The target is transcription-repair coupling factor from Cytophagales.

Target sequence: MANLKKGFVHTVFFWLKDKTNEADHKALHAGLLELSKIDLIQTAYVGLPADTNRAVIDSSYQFSITFVFDTPEQQAAYQTDPDHLAFVEKCSHLWEKVVVYDAES

Starting antibody Fv, each chain numbered sequentially: VH: EVQLVQSGAEVKKPGESLKISCKGSGYDFDNLFIGWVRQMPGKGLEWMGLIFDAGDLIEYSPSFQGQVTISADKSITTAYLQWSSLKASDTAMYYCARLPYGESLYYASWGQGTLVTVSS VL: DIVMTQTPLSSPVTLGQPASISCRSSQSLLSSLGTTRLSWLQQRPGQPPRLLIYEASNRASGVPDRFSGSGAGTDFTLKISRVEAEDVGVYYCMQTFQLPYTFGGGTKVEIK

Co-folded model of the target and the binder:
Amino acid sequence: MANLKKGFVHTVFFWLKDKTNEADHKALHAGLLELSKIDLIQTAYVGLPADTNRAVIDSSYQFSITFVFDTPEQQAAYQTDPDHLAFVEKCSHLWEKVVVYDAES
Amino acid sequence: EVQLVQSGAEVKKPGESLKISCKGSGYDFDNLFIGWVRQMPGKGLEWMGLIFDAGDLIEYSPSFQGQVTISADKSITTAYLQWSSLKASDTAMYYCARLPYGESLYYASWGQGTLVTVSS
Amino acid sequence: DIVMTQTPLSSPVTLGQPASISCRSSQSLLSSLGTTRLSWLQQRPGQPPRLLIYEASNRASGVPDRFSGSGAGTDFTLKISRVEAEDVGVYYCMQTFQLPYTFGGGTKVEIK
Repeated sequence: MANLKKGFVHTVFFWLKDKTNEADHKALHAGLLELSKIDLIQTAYVGLPADTNRAVIDSSYQFSITFVFDTPEQQAAYQTDPDHLAFVEKCSHLWEKVVVYDAES
Repeated sequence: EVQLVQSGAEVKKPGESLKISCKGSGYDFDNLFIGWVRQMPGKGLEWMGLIFDAGDLIEYSPSFQGQVTISADKSITTAYLQWSSLKASDTAMYYCARLPYGESLYYASWGQGTLVTVSS
Repeated sequence: DIVMTQTPLSSPVTLGQPASISCRSSQSLLSSLGTTRLSWLQQRPGQPPRLLIYEASNRASGVPDRFSGSGAGTDFTLKISRVEAEDVGVYYCMQTFQLPYTFGGGTKVEIK
């Protein structure tokens, strides 16, 4: 198995305000897919909770993203990228909670 | 429609502190996304910085870094611009502006301005 | 920092005649997703700025169609097809492509 040699992994979990609202679910999903196209991101994953059920698994979120950057500088540039700011302005009213995990190797 | 209402004009002396406000109204604010702009008498517009509450982002123009403090109180949909020690050169009109909801970043809504006069 | 250069500094115009304002950015304002992050603002005497054009060419709500924006990359133009008395003021271009956001130096439009 190959590991990232030097990289920055940005992982975010999203909880919707209204989990039963299909329009909100579609809007956030579409927003995350657009967000994933920002050219600073080397590798992007947009996902839903997997169908797994163990005590240590938190599947209460509605979406997850994992974005890999080559450097912390690129991740910092991503945070102020105009397309990232537009995504947050457009979509942030949809979620009640986000949790961010940033990791380096 | 989003409206931005700024605090009233201020007349101050050098060395005094000041905190001016920009209150959003006219729709539900889930996020506070406010920029501050200075206009010195007879001069153009200068971007000072912004606060974007949902992104945990406060950014300053290099010219204003360390000169002012930008903050917000989301519970009352209000952004602030603050000086710990005013100088005569801080005499200016100060505007707040909000990015509209949507896909594009542009300042569609502007406050009426707060005139700050600093003189001995 | 992205430098925004406006020309001319002053544009005296005969009522009913066109005016043209140029803005040049020190780098491209085209985002990854294909959006041009250039706006035009109008400031009438004694008033706050008002958005005229966003994304280089889109008129904001309530802006008369005599105002038009064009350009891509680094070169942008604001045109007023027939200047009216109410168009007197200072016009600014502004980039929101990257922080810190920056304005052009302004162009004063006045009736001669």

Every structure and outcome here comes from computational prediction, not from an experiment.

Round 1 makes the change H:F33W in CDR-H1, which is predicted to be severely damaging. (H: and L: mark the antibody's heavy and light chains; target residues have no prefix.) The phenylalanine rests against E89, on a target helix, and with tryptophan the antibody cannot be placed reliably on the target. The larger ring may not fit. The starting design remains the current lead, on which each variant is built until one improves on it.

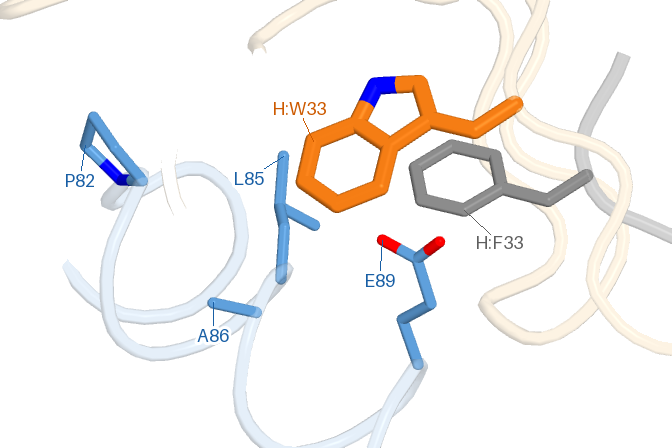
H:F33W near target P82, L85, A86 and E89, with the old side chain gray, the new one orange and target residues blue. Here and below, any dashes link polar atoms that lie close in one sampled model; a bond that most other predictions lack is treated as absent in the text.

Round 2 tries H:P100H in CDR-H3, and the prediction is heavy damage. The proline has no stable contact with the target, so contacts do not explain why the bound arrangement becomes uncertain. Proline restricts the backbone and may help shape this loop.

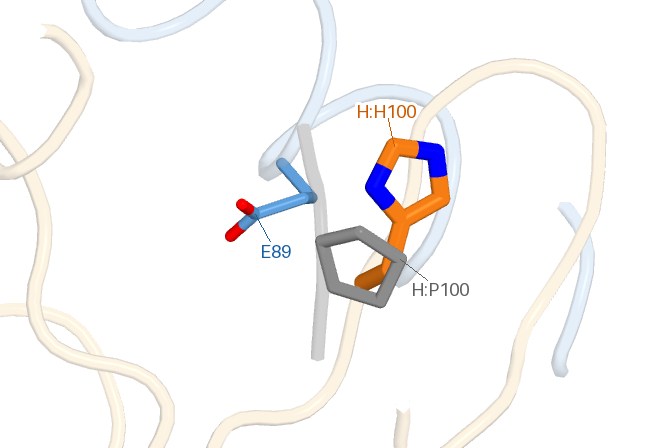
H:P100H, overlaid on the earlier design's pose, with target E89.

In round 3, L:F97L in CDR-L3 is predicted to be very damaging. The phenylalanine lies against target P82, while the leucine variant yields no trustworthy complex. Aromatic faces pair well with proline rings, and leucine probably cannot supply that flat surface.

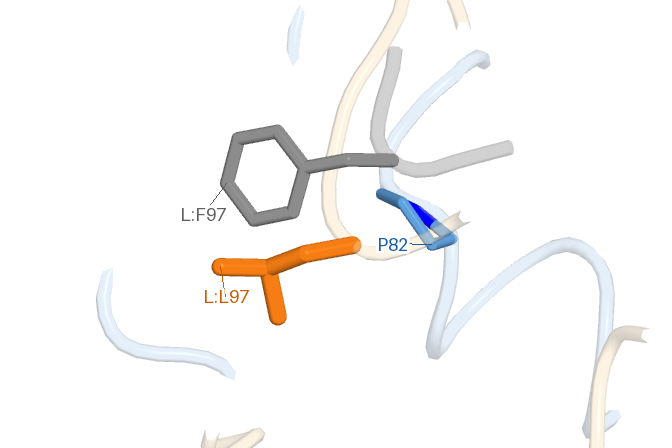
L:F97L beside target P82.

Round 4 combines H:F52Y in CDR-H2 with H:L105Y in CDR-H3, a pair predicted to be severely damaging. H:F52 covers the hydrophobic target residues L85 and V88, whereas H:L105 has no consistent partner. The variant has no dependable binding mode. A buried hydroxyl or extra bulk could be responsible, but the two changes cannot be separated.

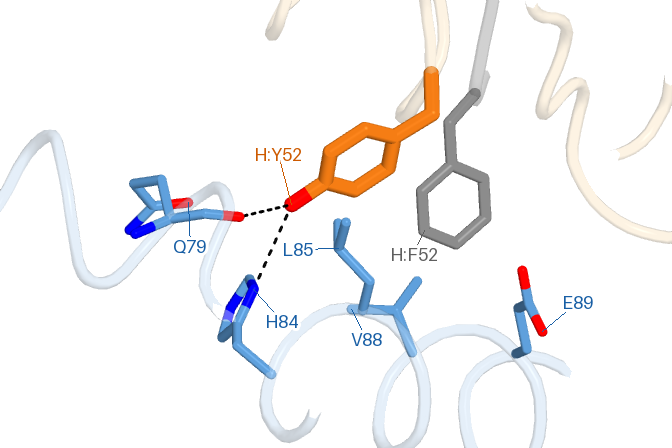
H:F52Y with target H84, L85, V88 and E89.

H:F52R, in round 5, is predicted to do great damage. Arginine replaces the ring on L85 and V88 with a flexible, charged group, and no convincing complex emerges. This patch seems to need a nonpolar partner, even with the acidic E89 nearby.

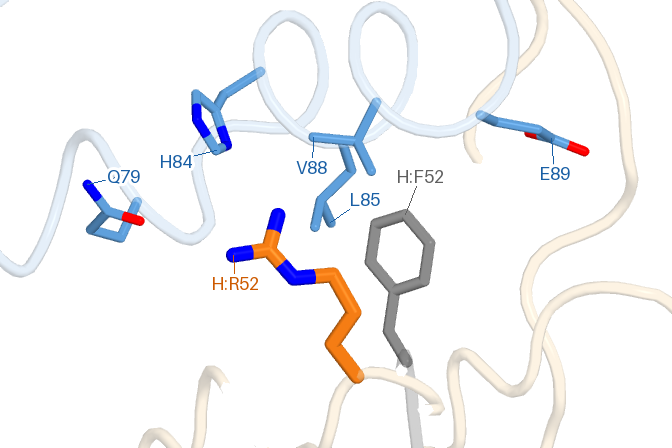
H:F52R with target H84, L85, V88 and E89.

Round 6 pairs H:F33L with H:Y101R in CDR-H3, and together they are predicted to be highly damaging. In the current lead H:F33 presses on target E89 and H:Y101 only grazes it. Although arginine could in principle pair with glutamate, the variant's placement is unreliable, and either change may be at fault.

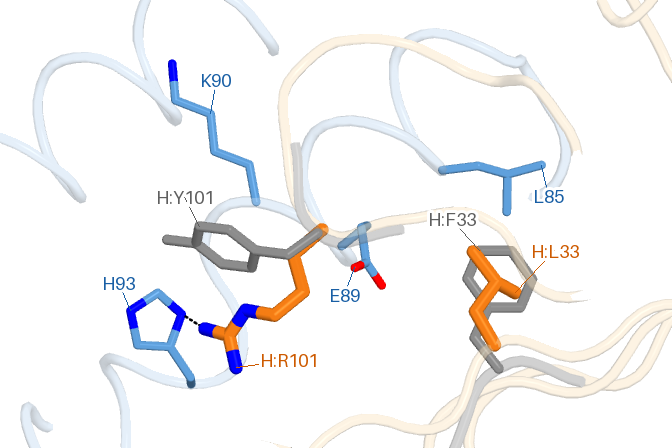
H:F33L and H:Y101R with target L85, E89, K90 and H93.

For round 7 the change is H:F33P, predicted to be severely damaging. The ring that meets E89 is gone, and no clear bound arrangement remains. Proline may also distort the loop, but since tryptophan fails too, the simplest reading is that this site suits phenylalanine's size and shape.

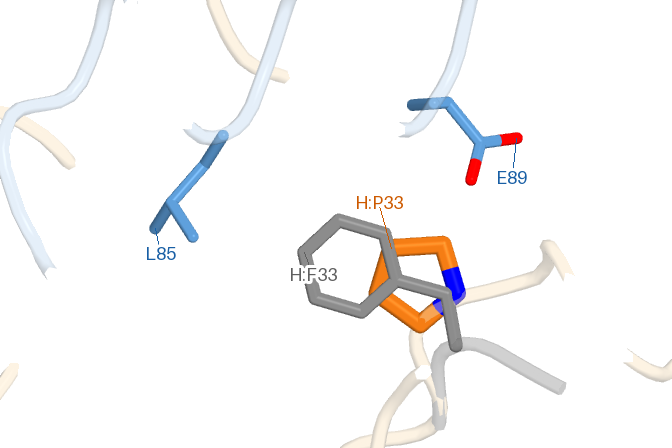
H:F33P, overlaid on the earlier design's pose, with target L85 and E89.

Round 8 brings H:F33R and H:F52I, with heavy damage predicted. Both rings facing the target's L85, V88 and E89 are removed at once, and the complex cannot be modelled with confidence. This says little about isoleucine alone, because it arrives with a change at an already sensitive position.

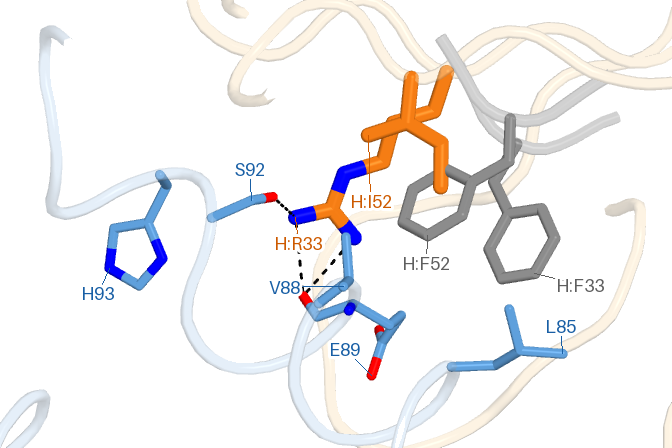
H:F33R and H:F52I with target L85, V88, E89, S92 and H93.

In round 9, H:G55I in CDR-H2 is predicted to be advantageous. Glycine scarcely reaches target V88, whereas isoleucine packs against both H84 and V88, and H:F52 gains contact with E89. The branched side chain probably fills empty space at the edge of the hydrophobic patch. This variant becomes the current lead.

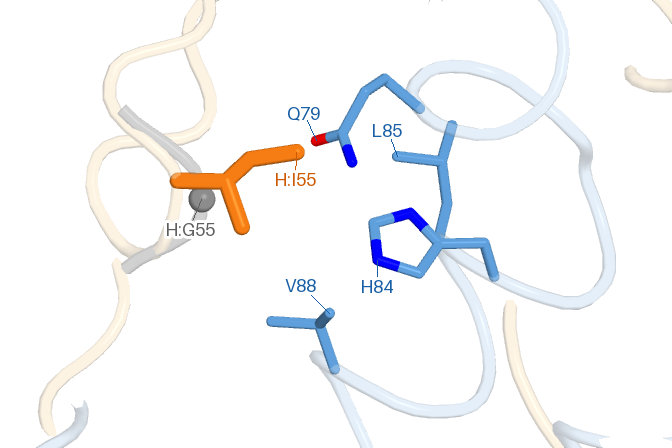
H:G55I with target Q79, H84, L85 and V88.

Round 10 tests L:S32H in CDR-L1, and it is predicted to be very damaging. The serine sits against target I38 and D39 and hydrogen bonds to the D39 backbone and to D83. Histidine still touches I38 and bonds to D83, but it loses D39, and the backbone hydrogen bonds from L:S32 and L:L33 to D83 disappear. The ring likely pushes the loop out of position, which a new contact between H:E59 and target T80 does not offset.

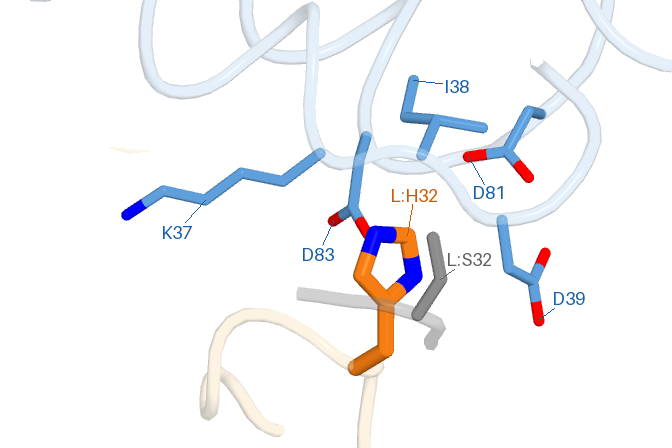
L:S32H with target I38, D39 and D83.

Severe damage is predicted for H:L57N, the CDR-H2 change of round 11. Leucine leans on target T80, while asparagine hardly meets it, although H:E59 picks up a contact there. Losing nonpolar cover over the threonine is a plausible cost, but it explains so large an effect only in part.

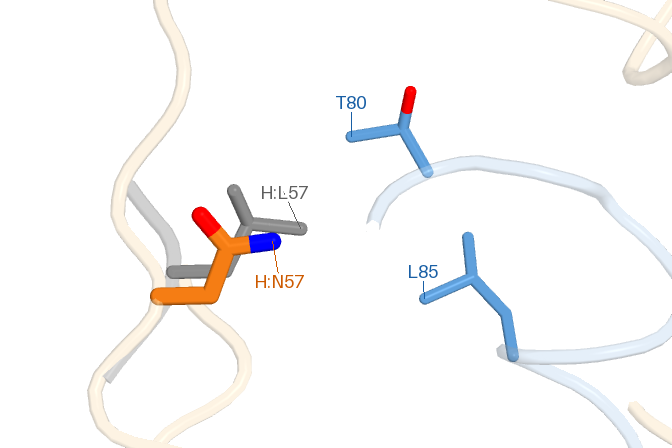
H:L57N with target T80 and L85.

Round 12 makes H:F29Y in CDR-H1, which is predicted to be tolerated, with no real gain or loss. Phenylalanine has no lasting contact with the target, and tyrosine reaches H93. An added contact therefore need not improve a design. The change is not carried forward.

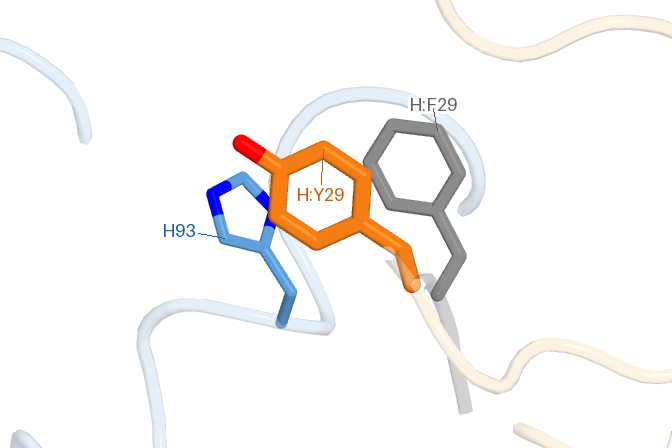
H:F29Y beside target H93.

L:L33Y in CDR-L1 follows in round 13 and is predicted to be highly damaging. Leucine nestles among target E34, K37 and D83, and its backbone hydrogen bonds to D83. With tyrosine there is no reliable docked structure, suggesting that the niche cannot take a long, rigid ring.

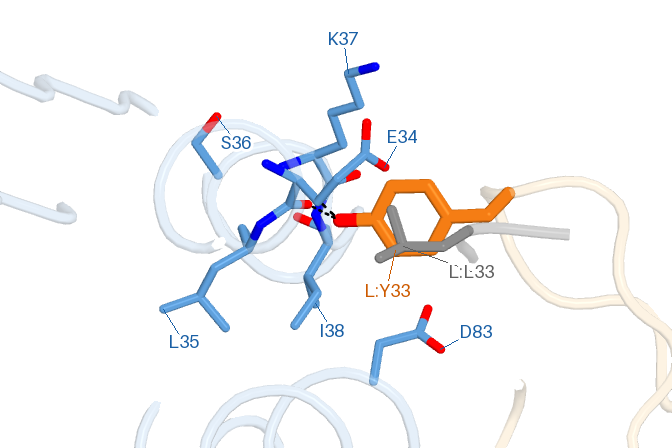
L:L33Y with target E34, K37, I38 and D83.

Round 14 tries L:R37Y in CDR-L1, a change predicted to be advantageous. Arginine touches target P82 and forms a salt bridge with D83. Tyrosine lies against both and hydrogen bonds to D83 and the P82 backbone. Ring packing and a well-placed hydroxyl appear to outweigh the loss of the salt bridge and of the L:S32 backbone bond to D83. The current lead now carries H:G55I and L:R37Y.

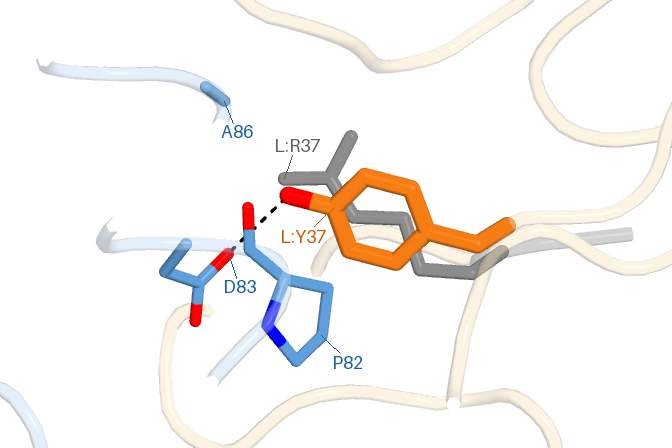
L:R37Y with target P82, D83 and A86.

In round 15, L:S32P is predicted to be damaging. Proline stays against target D39 but lacks serine's hydrogen bond to that residue's backbone, and L:L33 loses its backbone bond to D83. Histidine forfeits these same bonds, so a small polar residue seems best able to support the network.

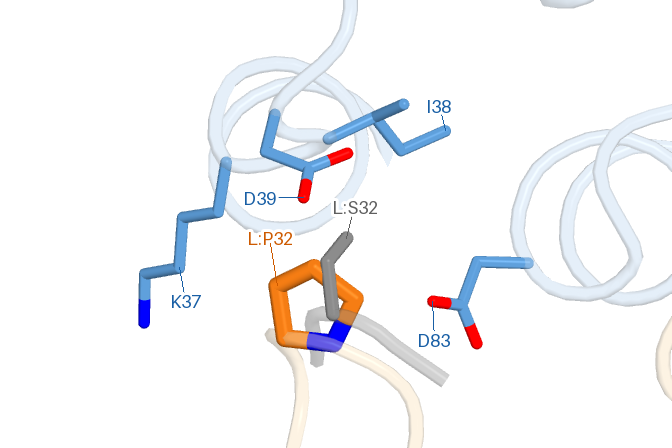
L:S32P with target K37, I38, D39 and D83.

Round 16 introduces H:F52L, predicted to be tolerated and about level with the current lead. Leucine keeps the contact with target V88 but gives up L85 and E89, and the salt bridge from H:E103 to K90 also goes. Set beside the arginine result, this suggests that hydrophobic character matters more here than aromaticity. The current lead keeps its phenylalanine.

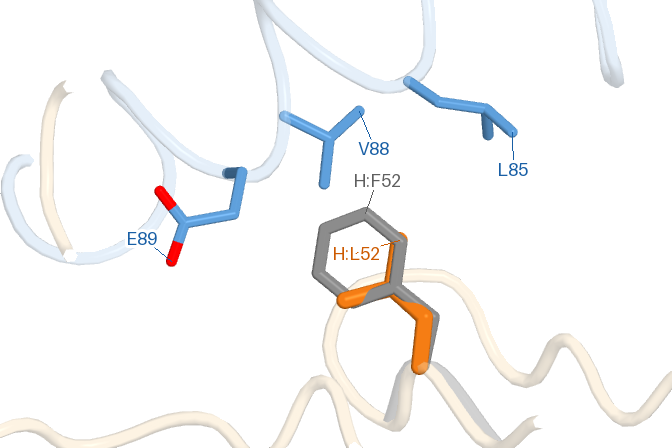
H:F52L with target L85, V88 and E89.

Round 17 joins H:D30E in CDR-H1 to L:S31Y in CDR-L1, and the prediction is severe damage. Either acid at the heavy-chain position only brushes target K17. L:S31 hydrogen bonds to D83, whereas tyrosine bonds to D81 and lies against both aspartates. Meanwhile L:L33 loses its I38 contact and its backbone bond to D83, and L:Y37 loses its bond to the P82 backbone. These losses point toward the new tyrosine, though neither change is tested alone.

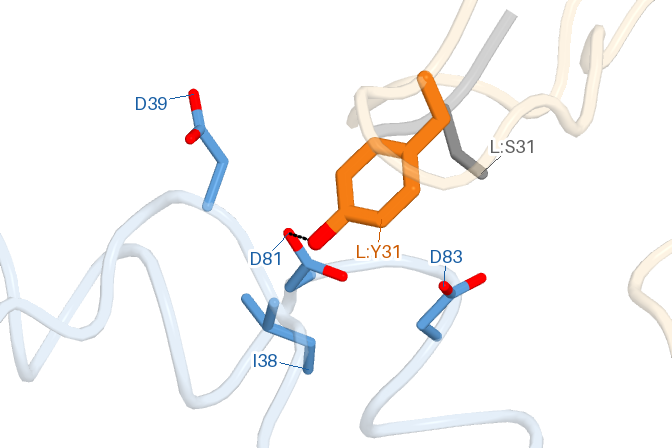
L:S31Y with target I38, D39, D81 and D83.

In round 18, H:G102D and H:E103G in CDR-H3 are together predicted to be advantageous. Beforehand, H:G102 skims target A86, E89 and K90, and H:E103 forms a salt bridge with K90. Afterwards both positions hydrogen bond to E89 through their backbones. H:L99 and H:P100 also close in on E89, and H:F33 reaches V88, while H:F52 lets go of V88 and E89. The loop seems to settle around the glutamate well enough to pay for the lost salt bridge and for the like charge of H:D102 beside it. Neither change can be credited alone, and both enter the current lead.

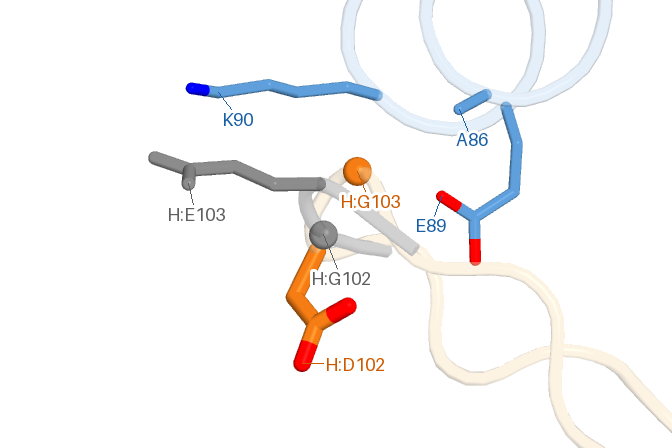
H:G102D and H:E103G with target A86, E89 and K90.

The best design overall carries H:G55I, H:G102D, H:E103G and L:R37Y. It is predicted to be far better than the start, and its interface is modelled with confidence.

Final sequence: VH: EVQLVQSGAEVKKPGESLKISCKGSGYDFDNLFIGWVRQMPGKGLEWMGLIFDAIDLIEYSPSFQGQVTISADKSITTAYLQWSSLKASDTAMYYCARLPYDGSLYYASWGQGTLVTVSS VL: DIVMTQTPLSSPVTLGQPASISCRSSQSLLSSLGTTYLSWLQQRPGQPPRLLIYEASNRASGVPDRFSGSGAGTDFTLKISRVEAEDVGVYYCMQTFQLPYTFGGGTKVEIK

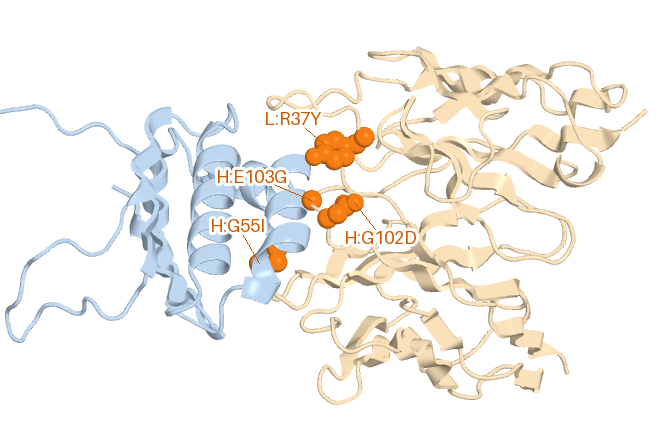
The whole final complex, with the target pale blue, the binder pale orange and side chains that differ from the start as orange spheres.

The predictions favor a binder that covers the target's helical surface from T80 to H93, with nonpolar side chains on P82, L85 and V88 and hydrogen bonds to D83 and E89. In the heavy chain, that means phenylalanine at H:33, a hydrophobic residue such as phenylalanine or leucine at H:52, and isoleucine in preference to glycine at H:55. Leucine is favored over asparagine at H:57, although its T80 contact does not persist in the final model. CDR-H3 does best keeping H:P100 and presenting its backbone from H:Y101 to H:S104 to E89, with H:L105 on P82, L85 and A86.

In the light chain, the predictions favor small polar serines at H-bonding distance from D83 and D39, at L:31 and L:32 respectively, and leucine at L:33. They also favor aromatic rings against P82 from L:F97 and L:Y37, the tyrosine hydrogen bonding to D83 as well. They disfavor extra bulk from L:31 to L:33, proline at L:32, arginine at H:52 and every tested variant that replaces H:F33. Salt bridges to D83 and K90 appear dispensable when close packing and hydrogen bonds take their place.